# Side-chain substitutions in a minibinder against a Bacteroidota acylphosphatase

Target, an acylphosphatase from Bacteroidota: MIKCLSIKVSGKVQGVGYRYFAVDAARKTGINGYVKNETDGTVFIEAEGTQEQLDIFISLCRKGPGRSMVTNIIFQSSPTMGHNSFRIR

Starting binder, 82 residues: QERKEREKKKRLKKLAKKIFEEWEERGIKIPFSKSEIETALEQADSVKKVVGLFKIVFKHVKKQSPEAAEEAKERVEELLKQ

Predicted structure:
Amino acid sequence: MIKCLSIKVSGKVQGVGYRYFAVDAARKTGINGYVKNETDGTVFIEAEGTQEQLDIFISLCRKGPGRSMVTNIIFQSSPTMGHNSFRIR
Amino acid sequence: QERKEREKKKRLKKLAKKIFEEWEERGIKIPFSKSEIETALEQADSVKKVVGLFKIVFKHVKKQSPEAAEEAKERVEELLKQ
């Protein structure tokens, strides 16, 4: 069963390779969707996959790349969009 | 029931760590670092989540060595039957 989550990542997460990290994490786990920087300094991710894929993907996002410092991560269900790739926006 | 599930979760995490180490020793490459595996296992708060991690990693291992993947699958399934 495919689910979609909207994810907001806060902390030292822009300018540290986070979006490229998210693309790699999505490829490894099989997640589709996109990642983008927000003007408030956060990173937004729309992630589609099975619950198992999402659980692992979120675990990786909590850690982030070595240059990052994730201080908070919030996610909530959203309607599925039928993504077939994962890209930076 | 919670105690049985909590104990099964702990046993499964121990088995997972052992299997991942055995794969590494055999030269089987998985696309997650040791740190990433540890993070995912630490954050797994149920048997289902640990099994989910296995499923994701298993898919990568199966491409390299169907035999190693089958061996691990059998061990995990046996533990889940207890």

The site lay on the target's helices. Target Ile56 and Leu60 formed a hydrophobic patch, surrounded by polar Thr29, Gln53 and Ser59, basic Lys28, Arg62 and Lys63, and acidic Glu52 and Asp55. The binder met this surface with helix 2, helix 3 and the loop leading into helix 2.

All structures and binding changes here were predicted computationally, with nothing measured at the bench. Each mutant was made from and compared with the parent, meaning the best design at that point.

## The contact face of helices 2 and 3

The first mutant changed binder Thr39 to Lys, in helix 2, where the threonine had rested against target Lys63. This substitution was predicted to weaken affinity. No reliable bound arrangement emerged, so there were no new contacts to inspect, but placing one lysine beside another plausibly brought charge repulsion.

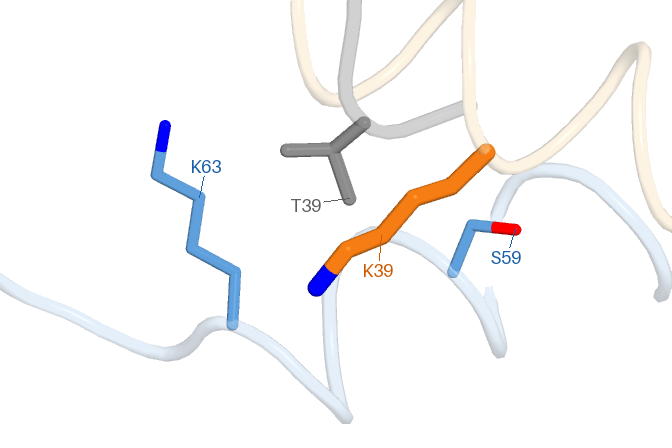
Binder Thr39 to Lys, with the old side chain in gray, the new one in orange, and target Ser59 and Lys63 in blue. The close-ups each come from a single predicted structure, whose polar contacts are dashed; the discussion ignores those that don't recur across predictions.

In helix 3, binder Ile56 to Val shortened a side chain that lay against target Gln53 and Ile56 (the shared number is a coincidence). The predicted consequence was stronger binding, and this mutant became the parent. Valine kept both neighbours and also touched target Glu52, while binder Lys55 gained a salt bridge to that glutamate. Valine is branched like isoleucine but one carbon smaller, which may have let the helix settle more comfortably against the target.

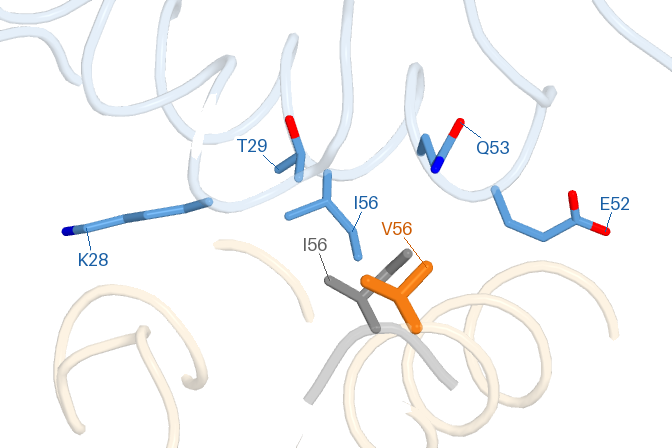
Binder Ile56 to Val, with target Lys28, Thr29, Glu52, Gln53 and Ile56.

One turn along, binder His60 to Trp enlarged a residue that only grazed target Lys28 in the parent. Computed binding was about the same, so histidine stayed. The tryptophan lay against Lys28 and hydrogen-bonded to its backbone, but binder Gln43 lost its hydrogen bond to target Arg62, and binder Lys49 came away from target Asp55. The gains and losses may have cancelled.

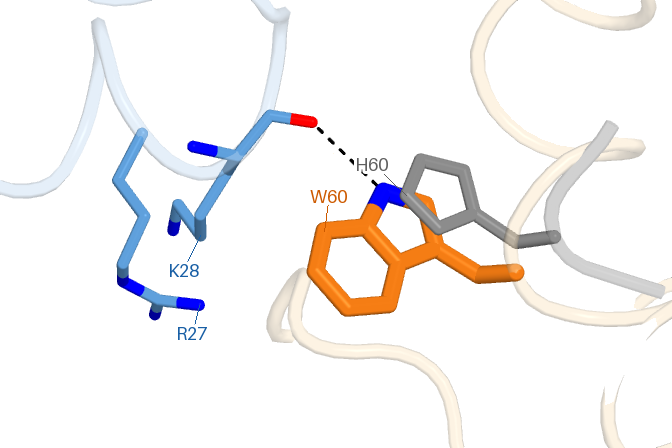
Binder His60 to Trp, beside target Arg27 and Lys28.

Binder Leu53 to Tyr replaced a helix 3 residue that sat against target Ile56. The model suggested lower affinity than before, and it could not place the binder with confidence. Leucine is a natural partner for an isoleucine, whereas tyrosine's rigid ring and polar hydroxyl were probably hard to accommodate there.

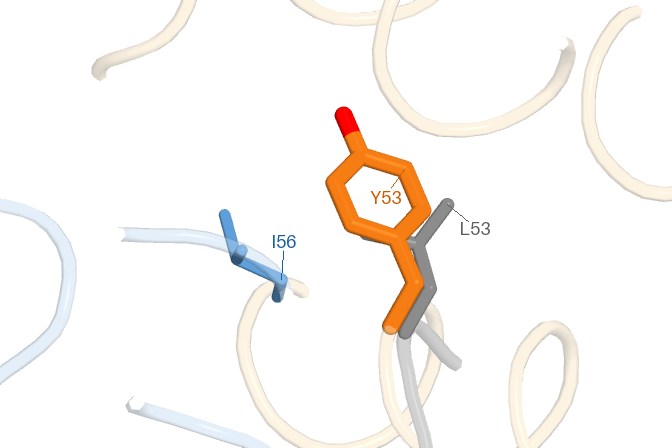
Binder Leu53 to Tyr, next to target Ile56.

Binder Lys48 to Glu reversed the charge at a helix 3 position with no consistent target contact. Predicted affinity turned out lower. The glutamate made no lasting contact either. Elsewhere, binder Lys49 left target Asp55, and binder His60 gained a hydrogen bond to the backbone of target Lys28. These shifts offered no clear explanation, although longer-range repulsion from target Glu52 and Asp55 was a possibility.

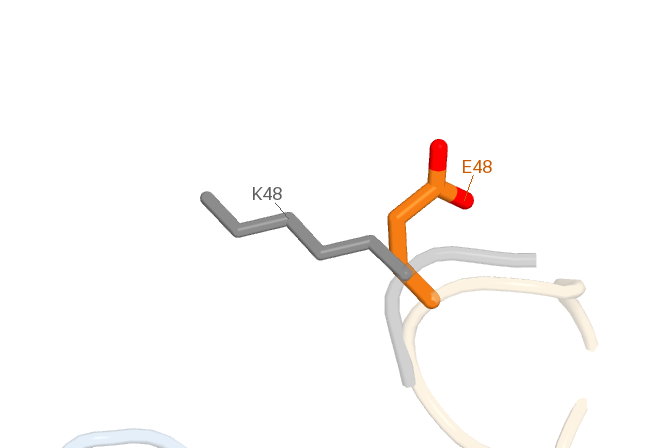
Binder Lys48 to Glu, with no target residue near enough to show.

Binder Gly52 to Arg put a long, positive side chain where glycine had just brushed target Glu52. With arginine in place, the binder was predicted to underperform the parent, and its position on the target was uncertain. Although the charges were complementary, the helix may have passed too close to the target to leave room for so large a residue.

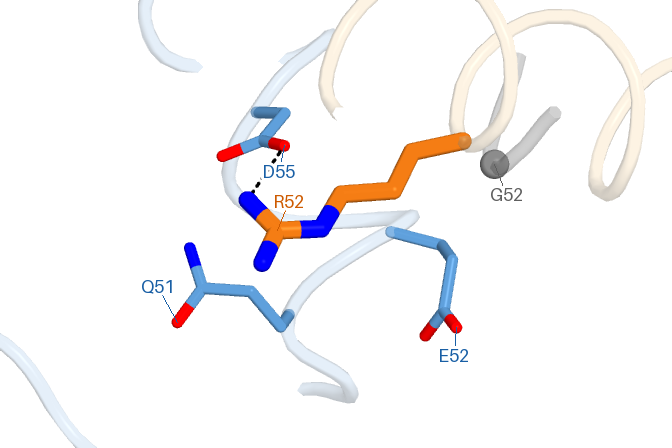
Binder Gly52 to Arg, with target Gln51, Glu52 and Asp55.

## The polar rim and the loop before helix 2

Binder Gln43 to Leu altered a helix 2 residue that both lay against and hydrogen-bonded to target Ser59 and Arg62. In the prediction, this weakened affinity. Leucine still touched both residues but could not form the hydrogen bonds, which suggested that the amide mattered. A new bond from binder His60 to the backbone of target Lys28 apparently did not compensate.

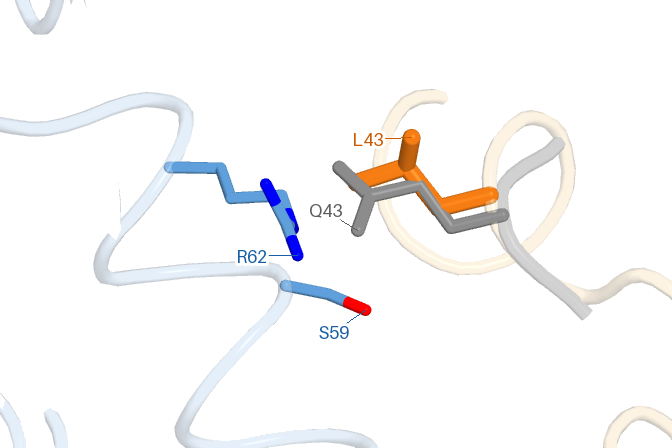
Binder Gln43 to Leu, beside target Ser59 and Arg62.

In the loop, binder Phe32 to Pro removed a ring nestled against target Lys28, Thr29 and Ile56. The consequence was greatly weakened binding in the model, with no dependable structure for the complex. Proline covers much less surface than phenylalanine and restricts the backbone, so the substitution could have cost both the packing and the shape of the loop.

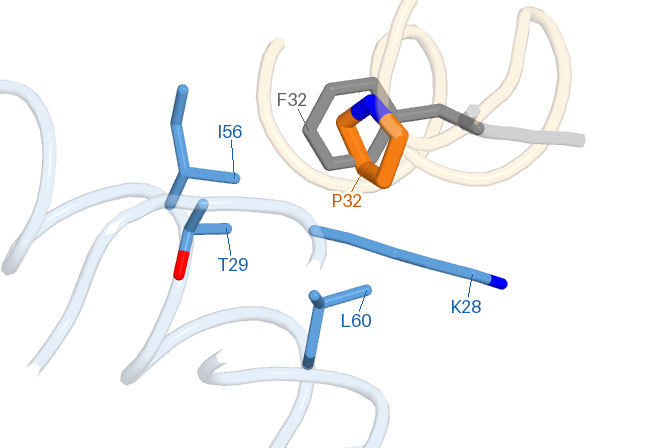
Binder Phe32 to Pro, with target Lys28, Thr29, Ile56 and Leu60.

Binder Gln43 to Ile exchanged the amide bonded to target Ser59 and Arg62 for a β-branched hydrocarbon. Computed binding was far weaker, and the binder found no convincing placement. Like leucine, isoleucine has no side-chain group for hydrogen bonding. Its branch next to the backbone may also have fitted this helical position poorly, which would account for the larger penalty.

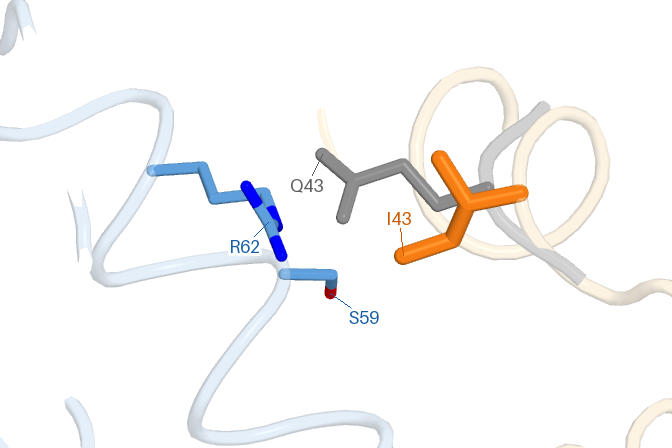
Binder Gln43 to Ile, beside target Ser59 and Arg62.

Binder Lys49 to Arg kept the positive charge on a helix 3 residue that leaned on target Asp55. The model put affinity below the parent's and gave no trustworthy view of the new contacts. Charge alone seemed insufficient here, perhaps because arginine's broad, flat end fitted less well than the slimmer lysine.

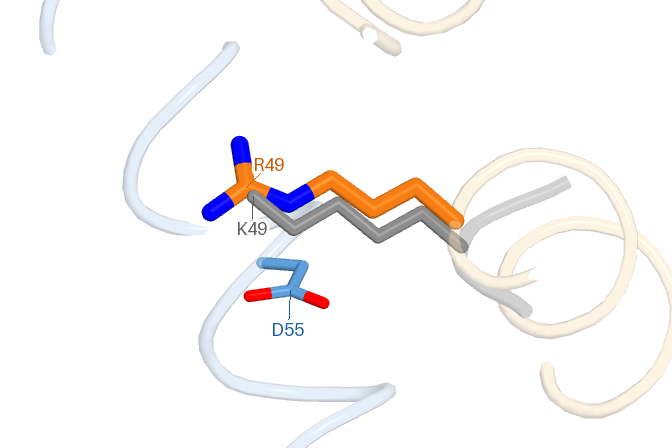
Binder Lys49 to Arg, next to target Asp55.

Binder Gly52 to Lys placed a flexible, positive chain at the position that skimmed target Glu52. Predicted affinity turned out far lower, with no well-defined binding mode. Both lysine and arginine had now been disfavoured there, consistent with a shortage of space, though nothing showed why lysine fared worse.

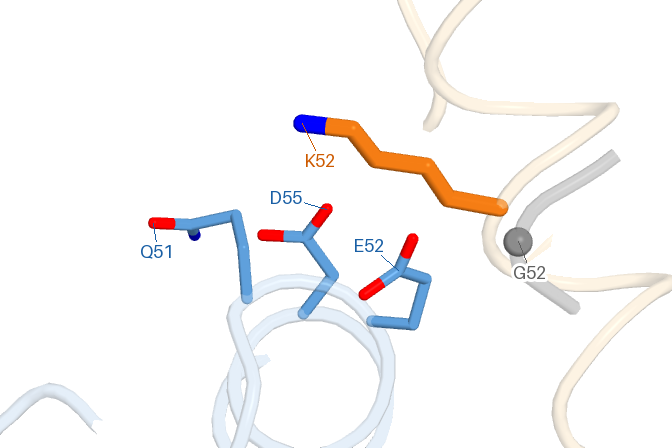
Binder Gly52 to Lys, with target Gln51, Glu52 and Asp55.

Binder Lys55 to Arg changed the helix 3 residue that formed a salt bridge with target Glu52. With this substitution, the binder fell short of the parent in predicted binding. Arginine made the same salt bridge, so the contacts did not explain the drop.

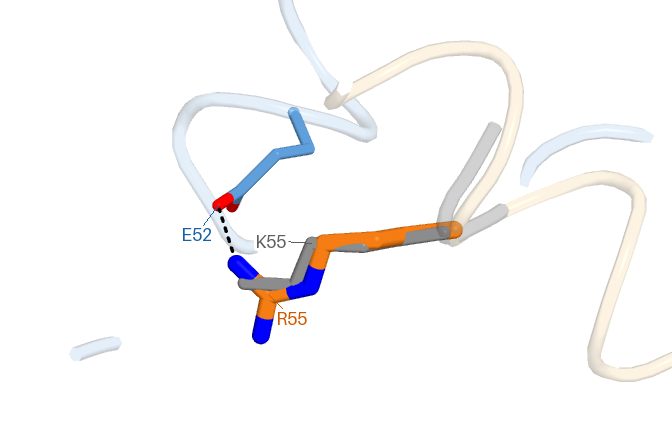
Binder Lys55 to Arg, next to target Glu52.

Back in the loop, binder Pro31 to Glu introduced an acid where proline had only lightly touched target Lys28. This left predicted affinity essentially as it was, and proline was retained. The glutamate formed a salt bridge with target Arg27 and rested against Lys28. Binder His60 also settled against Lys28 and bonded to its backbone, while binder Lys49 lost touch with target Asp55. Exposed salt bridges often yield little because both charges are already well hydrated, and any gain here may have been offset by a more flexible loop.

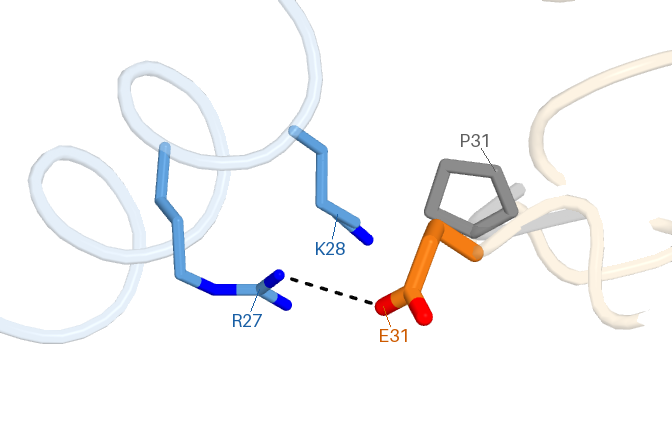
Binder Pro31 to Glu, beside target Arg27 and Lys28.

Binder Phe32 to Tyr added a hydroxyl to the ring contacting target Lys28, Thr29 and Ile56. The result was much weaker predicted binding, and the complex could not be modelled reliably. A hydroxyl in a snug site needs both room and a hydrogen-bond partner, and it may have found neither. Together with the proline mutant, this pointed to a site closely matched to phenylalanine.

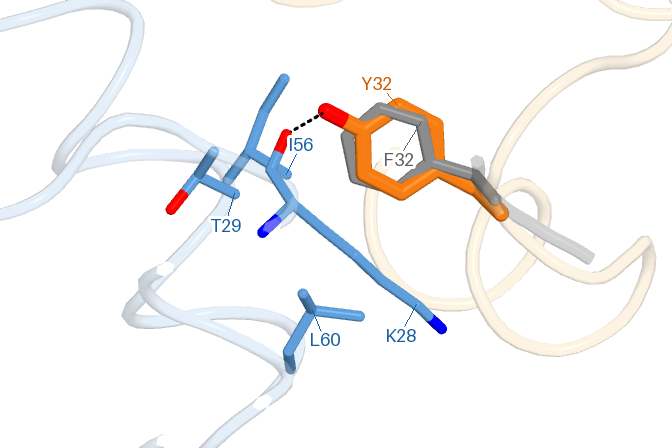
Binder Phe32 to Tyr, with target Lys28, Thr29, Ile56 and Leu60.

## The binder's ends and the surface around target Ile56 and Ser59

Binder Leu79 to Val shortened a helix 4 residue that had no regular contact with the target. Computed binding was tighter, so this mutant became the parent, now carrying Val56 and Val79. The new valine did not engage the target either, and the contacts left the gain unexplained. An indirect effect on the binder's own helix packing was conceivable.

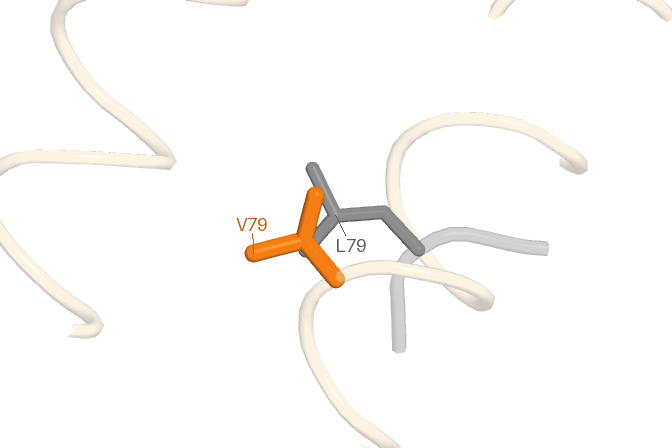
Binder Leu79 to Val, with no target residue close enough to appear.

In helix 2, binder Ala40 to Ile enlarged a side chain that scarcely reached target Ser59. The model suggested far higher affinity than before, and the substitution was carried forward alongside the two valines. Isoleucine packed against target Ile56 and Leu60, and binder Phe32 now reached Leu60 too. Alanine had probably left a gap over the hydrophobic patch, and filling it would have shielded more nonpolar surface from water.

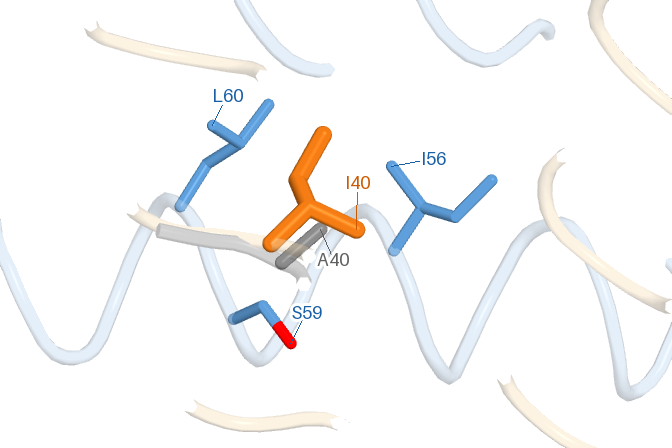
Binder Ala40 to Ile, with target Ile56, Ser59 and Leu60.

Binder Gln1 to Asn trimmed the N-terminal residue, which made no persistent target contact. Predicted affinity turned out about unchanged, and the parent was kept. Asparagine likewise stayed out of the interface, so this conservative swap presumably had little to act on.

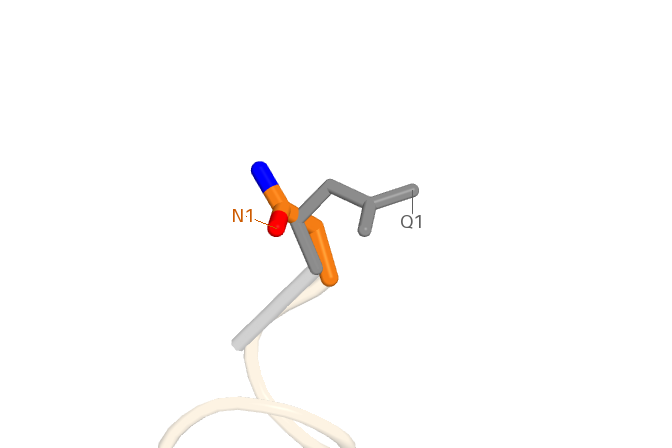
Binder Gln1 to Asn, with no target residue near enough to draw.

Binder Gln43 to Trp replaced the glutamine that lay against target Ser59 and Arg62, hydrogen-bonding to the serine's backbone and to the arginine. With tryptophan in place, the binder was predicted to trail the parent. The ring touched both residues but reproduced neither hydrogen bond. As with leucine and isoleucine, hydrophobic bulk appeared to be a poor substitute for an amide that can both donate and accept.

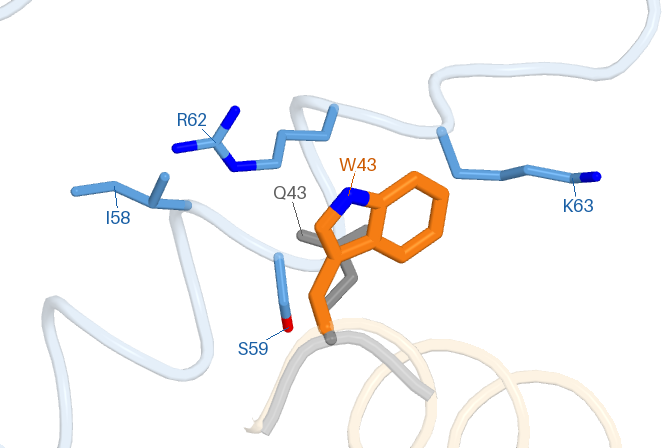
Binder Gln43 to Trp, with target Ile58, Ser59, Arg62 and Lys63.

Binder Val56 to Ile restored the starting residue where valine contacted target Glu52, Gln53 and Ile56. The reversion reduced predicted affinity, so valine stayed. Isoleucine touched the same residues, but binder Pro31 lost its packing against target Lys28, and binder Phe32 parted from target Leu60. The extra carbon may have propped the binder up enough to loosen the loop, in keeping with the earlier preference for valine.

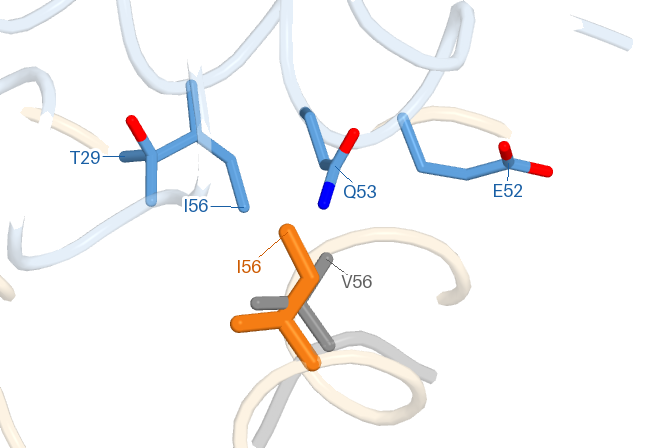
Binder Val56 to Ile, with target Thr29, Glu52, Gln53 and Ile56.

## The whole interface

The best design overall combined binder Ala40 to Ile, Ile56 to Val and Leu79 to Val. Its predicted binding was far better than that of the starting design, and its interface was modelled with confidence.

Final binder: QERKEREKKKRLKKLAKKIFEEWEERGIKIPFSKSEIETILEQADSVKKVVGLFKVVFKHVKKQSPEAAEEAKERVEEVLKQ

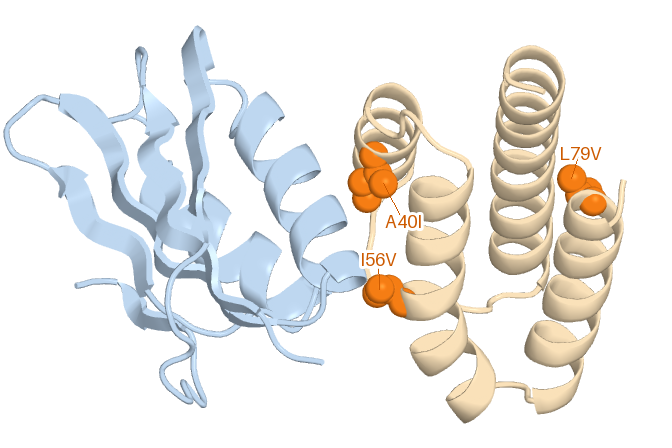
The final complex, with the target in pale blue, the binder in pale orange and the side chains that differ from the start as orange spheres.

The predictions favoured a closely fitted hydrophobic centre over target Ile56 and Leu60, supplied by binder Phe32, Ile40, Leu53 and Val56. The preferred size depended on the position: isoleucine did much better than alanine at 40, whereas valine did better than isoleucine at 56. Tyrosine was disfavoured at both 32 and 53, as was proline at 32.

Around that centre, they favoured binder Gln43 for hydrogen bonds to target Ser59 and Arg62, and lysine over arginine at binder positions 49 and 55, facing target Asp55 and Glu52. Binder Glu36 held a salt bridge to target Lys28 despite lying near the like-charged target Asp24, but it was never varied. Extra contacts from binder positions 31 and 60 brought no clear benefit. Away from the interface, Val79 was preferred for reasons that remained unclear.

Going by the predictions, the other things to avoid in the binder were hydrophobic replacements for Gln43, long basic side chains in place of Gly52, a glutamate at 48, and a lysine at 39 opposite target Lys63.